Biochemist: The target is the adaptor protein ClpS core domain-containing protein from Emiliania huxleyi, possibly just one domain of it.

Target sequence: KFKLLLFNDTMNKREYVARILQQSVPGLTAADAYLIMQKAHKSGMAVVGVFELAEAYCDLLKAGGLIASVTEDE

Starting nanobody, numbered sequentially along the chain: EVQLVESGGGLVQAGGSLRLSCAASGSTSDIHVMGWYRQAPGKQRVVVASITSFGIIYYSNSVKGRFTISRDNAKNTVYLQMNSLKPEDTAVYYCWLVRNDGTPYWGQGTQVTVSS

Structure prediction before any mutation:
């Protein structure tokens, strides 16, 4: 499994970021997506979660215009 | 439980086309993401394309412009239209899907061979 990260961006509205998170990452609630977006905004980066398919979700987030990456789960 | 059945693989000459299908059966309500991996001999498995129930679509750079992913939600089926095929596209293609709760399922794979 890999850790999926979301980074702050200044190009997209916060509501859009939360919507793309929920639409791209199965298992996230609307509340989860909003909190993750807020964390990335405030801290520069947030952990979205740990997933078997984190790379696929990362690709979908990027396709939606967000800044994301994966890293190994420690 | 979800079962995935791939079809449409085979042998084709370079420049040709194939259409892969993957039908999901069983507990198929609430499918969130569907997609395709491929694995070429001696290489790691890579994502080819994926599509969400909300219409977000990803293509790897190596296939963008040549492959088209689509889904039929009524049939719980994902398709991969592969045009302008190259020998480099030769691989086993695996269907996968993820339900809204995050549970993933995988197909057995279908061979695609592109001859020069």
């Amino acid at each position: 499994k890999f850790k999926l990260l979301l980074f702050n961006d200044t190009m997209n509205k916060r509501e859009y970021v939360a919507r793309i998170l929920q639409q791209s990452v199965p298992g996230l609630t609307a509340a989860d997506a909003y909190l993750i977006m807020q964390k990335a905004h405030k801290s520069g980066m947030a952990v979205v979660g740990v997933f078997e398919l984190a790379e696929a979700y990362c690709d979908l987030l990027k396709a939606g215009g967000l800044i994301a990456s994966v890293t190994e789960d420690e | 439980e979800v079962q995935l059945v791939e079809s449409g693989g085979g042998l084709v000459q370079a420049g040709g086309s194939l259409r892969l299908s993957c039908a999901a059966s069983g507990s198929t309500s609430d499918i969130h993401v569907m997609g395709w991996y491929r694995q070429a001999p001696g290489k790691q498995r890579v994502v080819v394309a994926s599509i969400t129930s909300f219409g977000i679509i990803y293509y790897s750079n190596s296939v963008k412009g040549r492959f088209t992913i689509s889904r039929d939600n009524a049939k719980n089926t994902v398709y991969l239209q592969m045009n302008s095929l190259k020998p480099e596209d030769t691989a086993v293609y695996y269907c996968w899907l993820v339900r809204n709760d995050g549970t993933p399922y995988w197909g057995q794979g279908t061979q695609v061979t592109v001859s020069s």

Structural biologist: All the structures here are computer models, and the binding outcomes are predicted from them rather than measured.

Biochemist: What does T52N/G102W do to the binder?

Structural biologist: T52, in CDR2, rests on target L60, while G102, in CDR3, grazes target P26 and G27. Predicted affinity is much lower, and the variant has no reliable pose. Asparagine may suit the leucine poorly, or tryptophan may be too bulky.

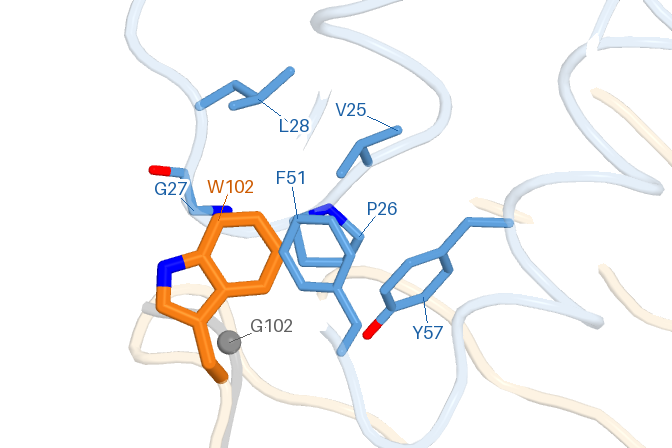
G102W overlaid on the earlier pose near target P26, G27, F51 and Y57, with the old side chain gray, the new one orange and target residues blue. These views use one predicted model apiece and draw its polar contacts as dashes; a bond that most other predictions lack is treated as absent in the text.

Biochemist: How about Y58L/P104V?

Structural biologist: The binder's Y58, in CDR2, lies against target D59, and its CDR3 residue P104 brushes target E52 and L53. This pair gives far lower predicted affinity, with no trustworthy placement. Losing the aromatic face or the proline's stiffness could each be responsible.

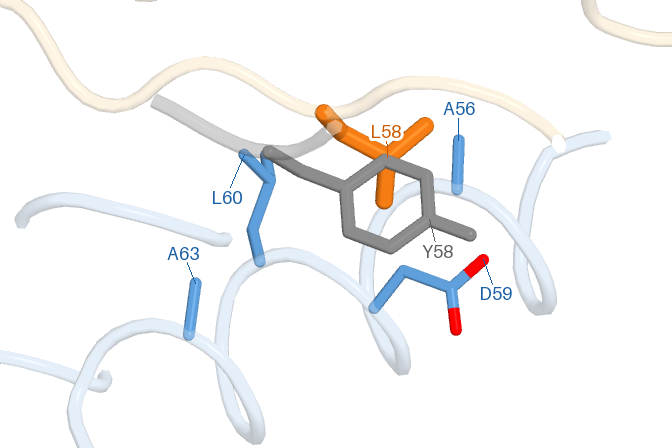
Y58L beside target A56, D59, L60 and A63.

Biochemist: And N100H, in CDR3?

Structural biologist: N100 hydrogen-bonds to target G27, backbone to backbone. Predicted affinity is essentially unchanged, so the starting sequence remains the working design. Histidine keeps that bond, as one might expect when no side chain takes part in it.

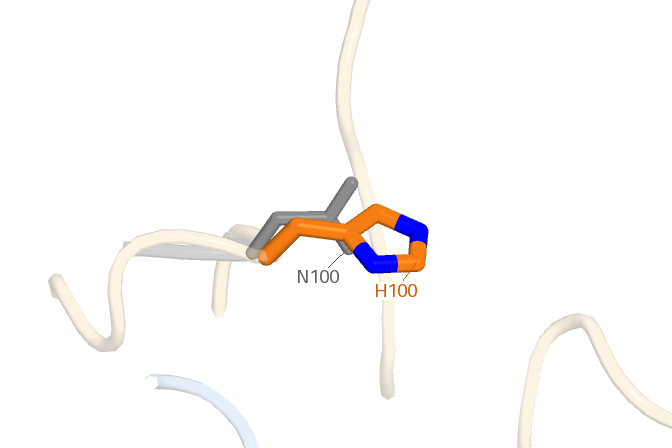
N100H, with no target residue close enough to be drawn.

Biochemist: What happens with V33L/F54V?

Structural biologist: V33, in CDR1, sits against target P26 and L60, and F54, in CDR2, covers target Q23. The predicted affinity is far lower, and the binding geometry becomes uncertain. Leucine might crowd its site, while valine offers Q23 much less surface than a ring does.

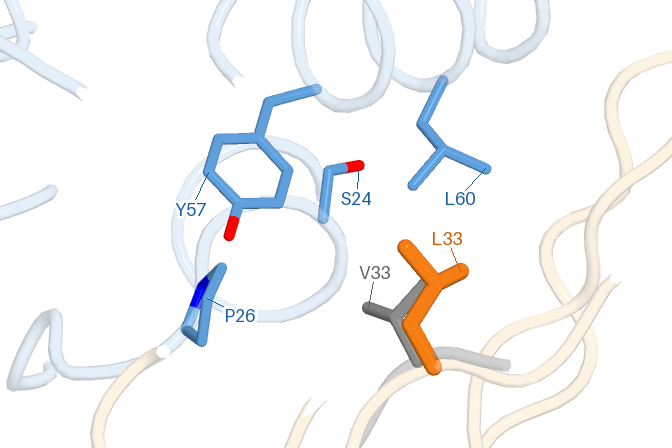
V33L among target S24, P26, Y57 and L60.

Biochemist: Suppose the changes are F54Y/I56F?

Structural biologist: Both are in CDR2, where F54 meets target Q23 and I56 nestles against target I20, Q23 and L60. Predicted affinity comes out lower, without a dependable pose. A rigid phenyl ring may fit badly where isoleucine sat, though the pairing leaves that unproven.

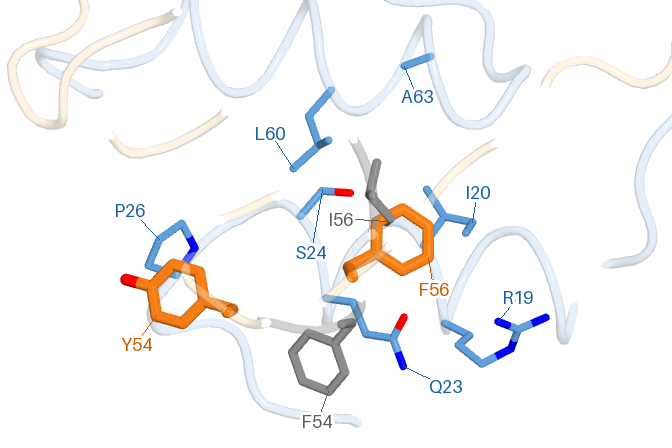
F54Y/I56F near target I20, Q23, S24 and L60.

Biochemist: What about P104F by itself?

Structural biologist: The binder's proline makes only glancing contact with target E52 and L53. With phenylalanine, predicted affinity is lower and no convincing complex emerges. Such light contacts hardly explain that; perhaps proline helps shape CDR3, or the ring lacks room.

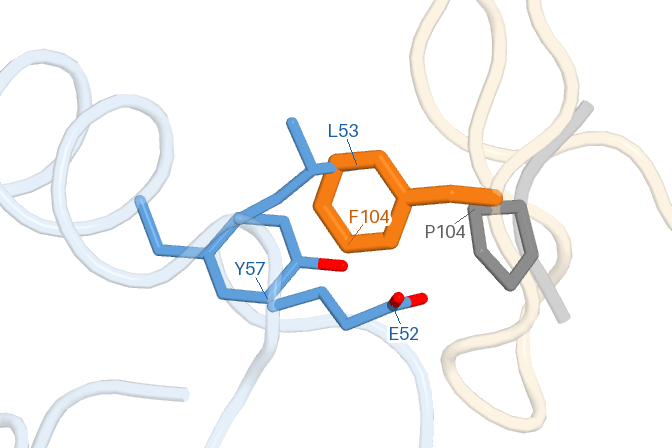
P104F overlaid on the earlier pose beside target E52, L53 and Y57.

Biochemist: How does S50M/F54Y fare?

Structural biologist: S50, in CDR2, scarcely reaches target L60, and F54 leans on target Q23. Predicted affinity is higher, and this becomes the working design. M50 now packs against target A56 and L60, and Y54 stays on Q23, although binder H32 stops packing on Q23 and binder W106 leaves target L53. Methionine plausibly fills a hydrophobic gap, but tyrosine may contribute too.

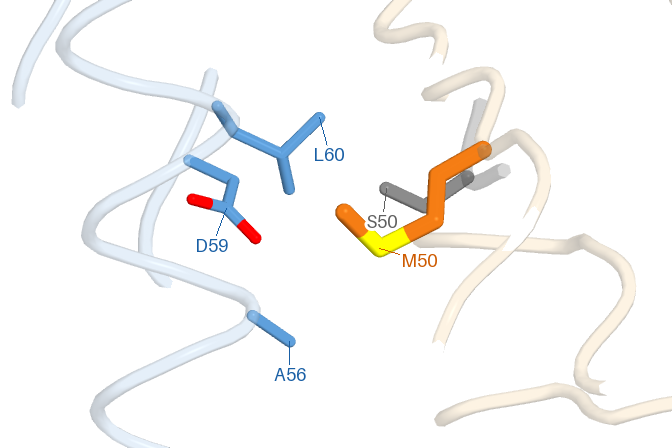
S50M next to target A56, D59 and L60.

Biochemist: From there, what does I56H/Y58D do?

Structural biologist: In this design I56 contacts target I20 and Q23, and Y58 contacts target D59. The result is a much lower predicted affinity and no credible pose. Histidine brings polarity to a partly greasy patch, and aspartate would put a negative charge near D59, so either could hurt.

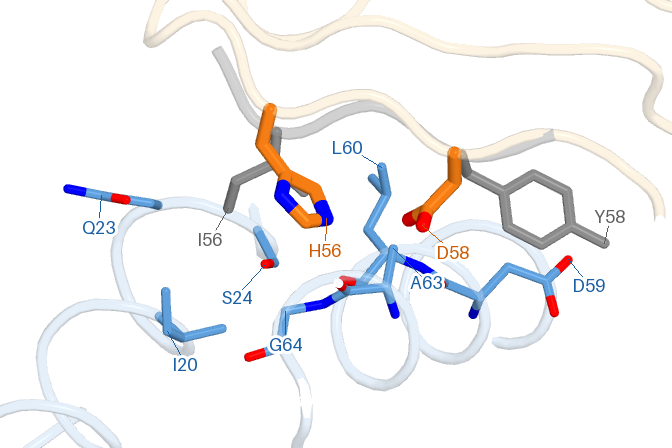
I56H/Y58D overlaid on the earlier pose near target I20, Q23, D59 and L60.

Biochemist: And Y54L alone?

Structural biologist: The binder's tyrosine lies over target Q23. Replacing it leaves predicted affinity far lower and the placement unresolved. A flat ring probably covers the glutamine side chain in a way branched leucine cannot.

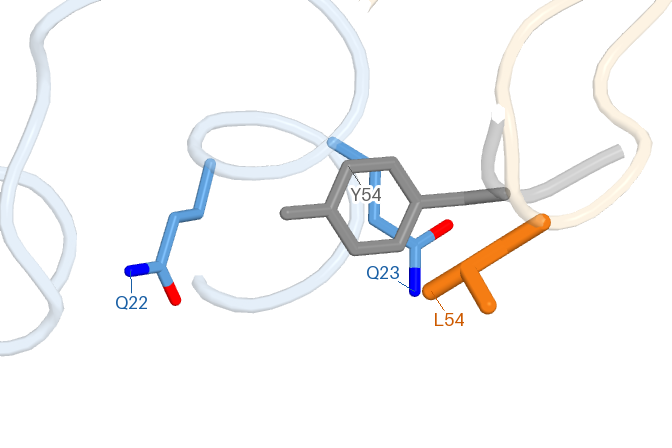
Y54L beside target Q22 and Q23.

Biochemist: What comes of Y54I/Y58R?

Structural biologist: These tyrosines rest on target Q23 and D59, respectively. Predicted affinity is again much lower, with no pose to rely on. Arginine could in principle pair with D59, but any such benefit apparently fails to offset giving up both rings.

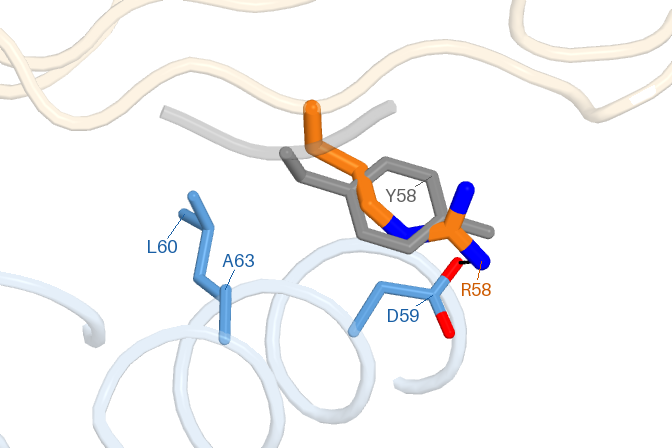
Y58R near target D59, L60 and A63.

Biochemist: Then take Y54L/N100D.

Structural biologist: Y54 covers target Q23, and N100 has its main-chain bond to target G27. Against the working design, predicted affinity is lower. L54 still touches Q23, and D100 preserves the bond. The missing ring is the likely cost, though the contacts don't reveal why the loss is milder than with Y54L alone.

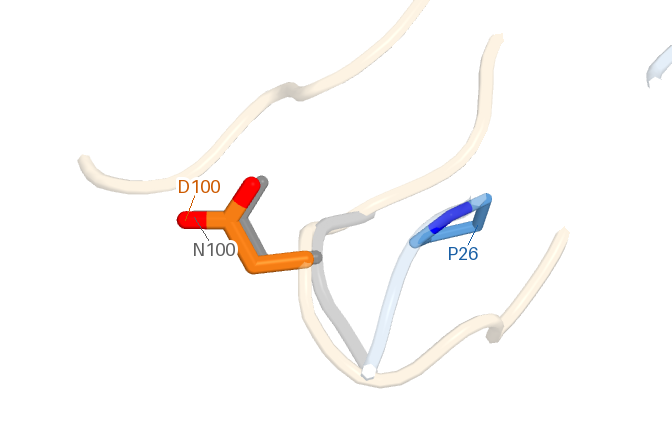
N100D near target P26.

Biochemist: What is the effect of I56L/R99L?

Structural biologist: I56 sits on target I20 and Q23, while R99, in CDR3, just skims target P26. Higher predicted affinity makes this the working design. L56 shifts toward target L60 and A63, and L99 still only skims P26. Elsewhere, binder H32 regains its packing on Q23, binder Y58 reaches A63, and binder V33 loses L60. Either the repacking or the removal of arginine's charge could account for the gain.

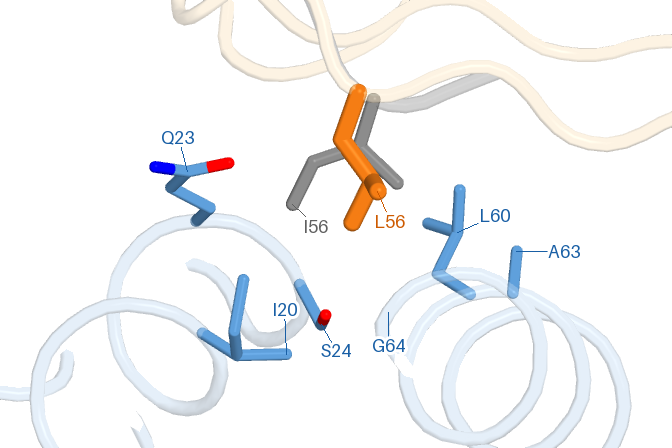
I56L among target I20, Q23, L60 and A63.

Biochemist: What does S53I do, in CDR2?

Structural biologist: The binder's S53 has no persistent contact with the target. Predicted affinity is higher, and the change is carried forward. Isoleucine makes no steady contact either. Binder V98 moves from target P26 to target L53, while binder H32 and P104 lose packing on target Q23 and L53, respectively. That doesn't explain the gain, which might reflect an indirect effect on loop shape.

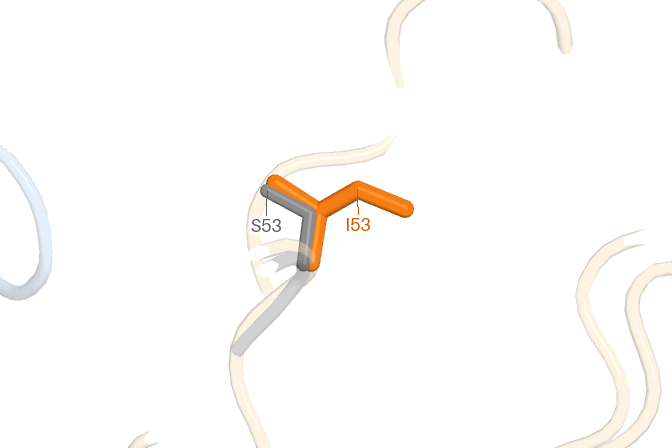
S53I, with no target residue near enough to be shown.

Biochemist: How about L56Q/V98P?

Structural biologist: L56 presses on target L60, and V98, in CDR3, on target L53. Together the changes give far lower predicted affinity and no well-defined complex. Glutamine sacrifices a leucine-to-leucine contact, and proline may distort the backbone at the base of CDR3.

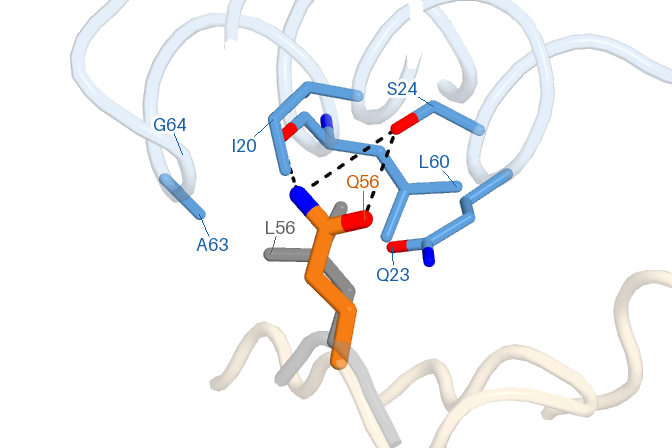
L56Q, from the paired variant, near target I20, Q23, S24 and L60.

Biochemist: And L56Q without the proline?

Structural biologist: The leucine's partner is again target L60. Predicted affinity is lower, though less drastically. Q56 lies against target Q23 and hydrogen-bonds to target S24, which seemingly cannot repay the lost hydrophobic packing. The comparison also suggests that V98P does harm of its own.

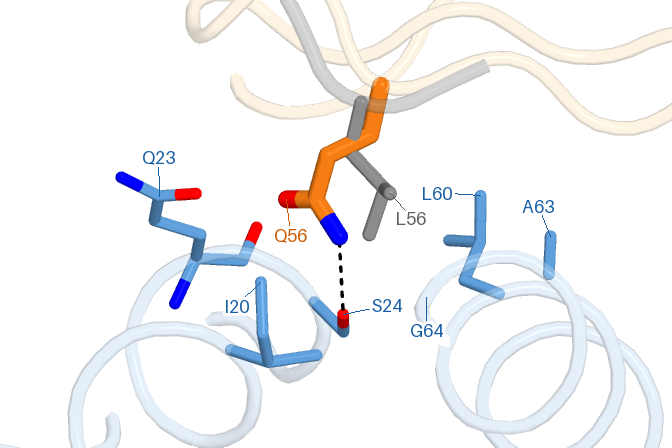
L56Q alone, near target Q23, S24 and L60.

Biochemist: What happens with L56I/G102Q?

Structural biologist: L56 rests on target L60, and G102 lightly touches target P26, L53 and Y57. This variant has higher predicted affinity and takes over as the working design. I56 spans target I20, Q23, S24 and L60. Q102 packs against target F51 and Y57 and hydrogen-bonds to both Y57 and the P26 backbone. Glutamine seems to offer reach and polar partners that glycine lacks, but the two changes share the credit.

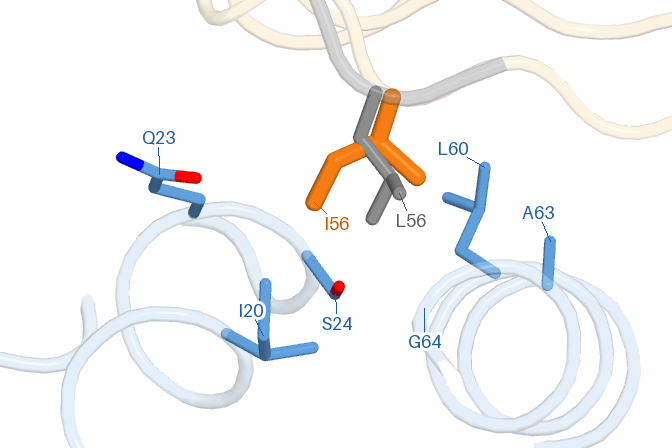
L56I among target I20, Q23, S24 and L60.

Biochemist: And M50Y/Y58W?

Structural biologist: M50 contacts target A56 and L60, and Y58 contacts target D59 and A63. Predicted affinity is lower with the bigger side chains. Both keep those partners, and Y50 adds D59. Binder V33 picks up target P26 and binder T52 bonds to the target's Q23 backbone, but framework-adjacent packing by binder W96, at the start of CDR3, no longer includes A56. The bulky rings may nudge the binder off its best seat on this helix.

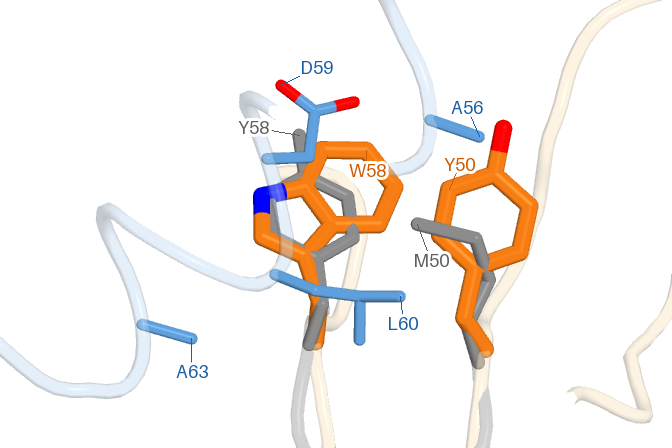
M50Y/Y58W against target A56, D59, L60 and A63.

Biochemist: What about I56R/Q102S?

Structural biologist: I56 touches target I20, Q23, S24 and L60, while Q102 engages target P26, F51 and Y57. Predicted affinity is much lower. R56 retains I20 and Q23 and hydrogen-bonds to the L60 backbone, but S102 merely grazes glutamine's former partners. Binder T52 gains a bond to the target's Q23 backbone, while binder V33 and V98 lose target L60 and L53, respectively. Serine is probably too short, and arginine a poor substitute for compact hydrophobic packing.

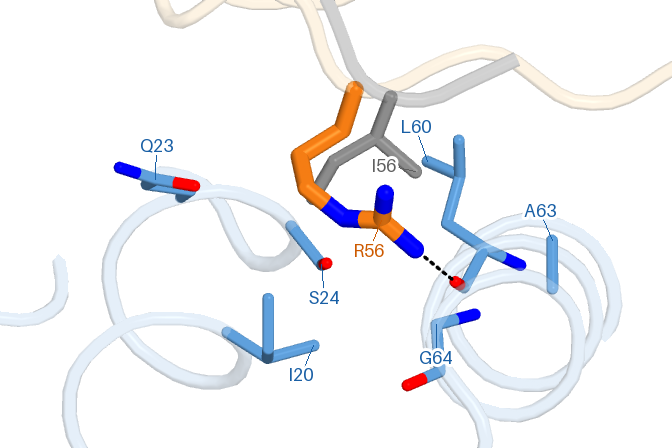
I56R near target I20, Q23, S24 and L60.

Biochemist: Which design is best overall?

Structural biologist: The one from the L56I/G102Q step, which carries S50M/S53I/F54Y/R99L/G102Q relative to the start, with isoleucine restored at 56. Its predicted affinity is far higher than the starting nanobody's, and its interface is modeled with confidence.

Final sequence: EVQLVESGGGLVQAGGSLRLSCAASGSTSDIHVMGWYRQAPGKQRVVVAMITIYGIIYYSNSVKGRFTISRDNAKNTVYLQMNSLKPEDTAVYYCWLVLNDQTPYWGQGTQVTVSS

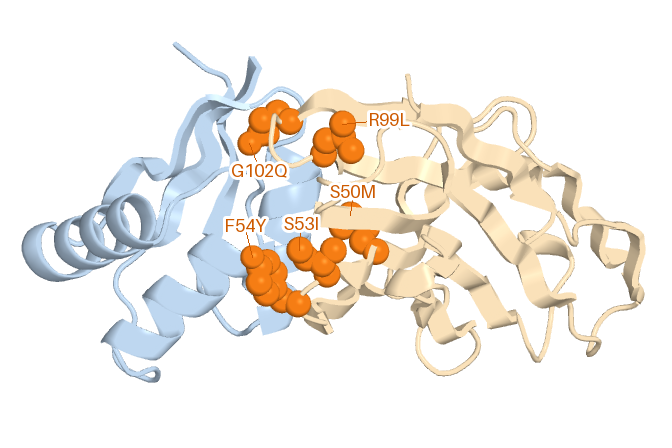
The whole final complex, with the target pale blue, the binder pale orange and side chains that differ from the start as orange spheres.

Biochemist: So what does this target want from a binder?

Structural biologist: The predictions favor hydrophobic cover for the target's helical surface at L53, A56 and L60, supplied by binder V33, M50, T52, W96, V98 and P104. They favor an aromatic ring at binder 54 over target Q23, isoleucine or leucine at binder 56 between target I20 and L60, and tyrosine at binder 58 against target D59 and A63.

Hydrogen bonds run from binder H32 to the target's Q23 backbone, from the backbone of binder 100 to target G27, and from binder Q102 to target P26 and Y57. Position 100 tolerates histidine as well as asparagine. Binder I53 and L99 belong to the favored design too, though their contacts don't say why.

The predictions argue against aliphatic residues at binder 54, polar or charged ones at 56, and replacing P104. With less certainty, because these changes come in pairs, they also disfavor proline at 98, replacing Y58, and extra bulk at 33 or beyond methionine at 50, along with tryptophan or serine at 102.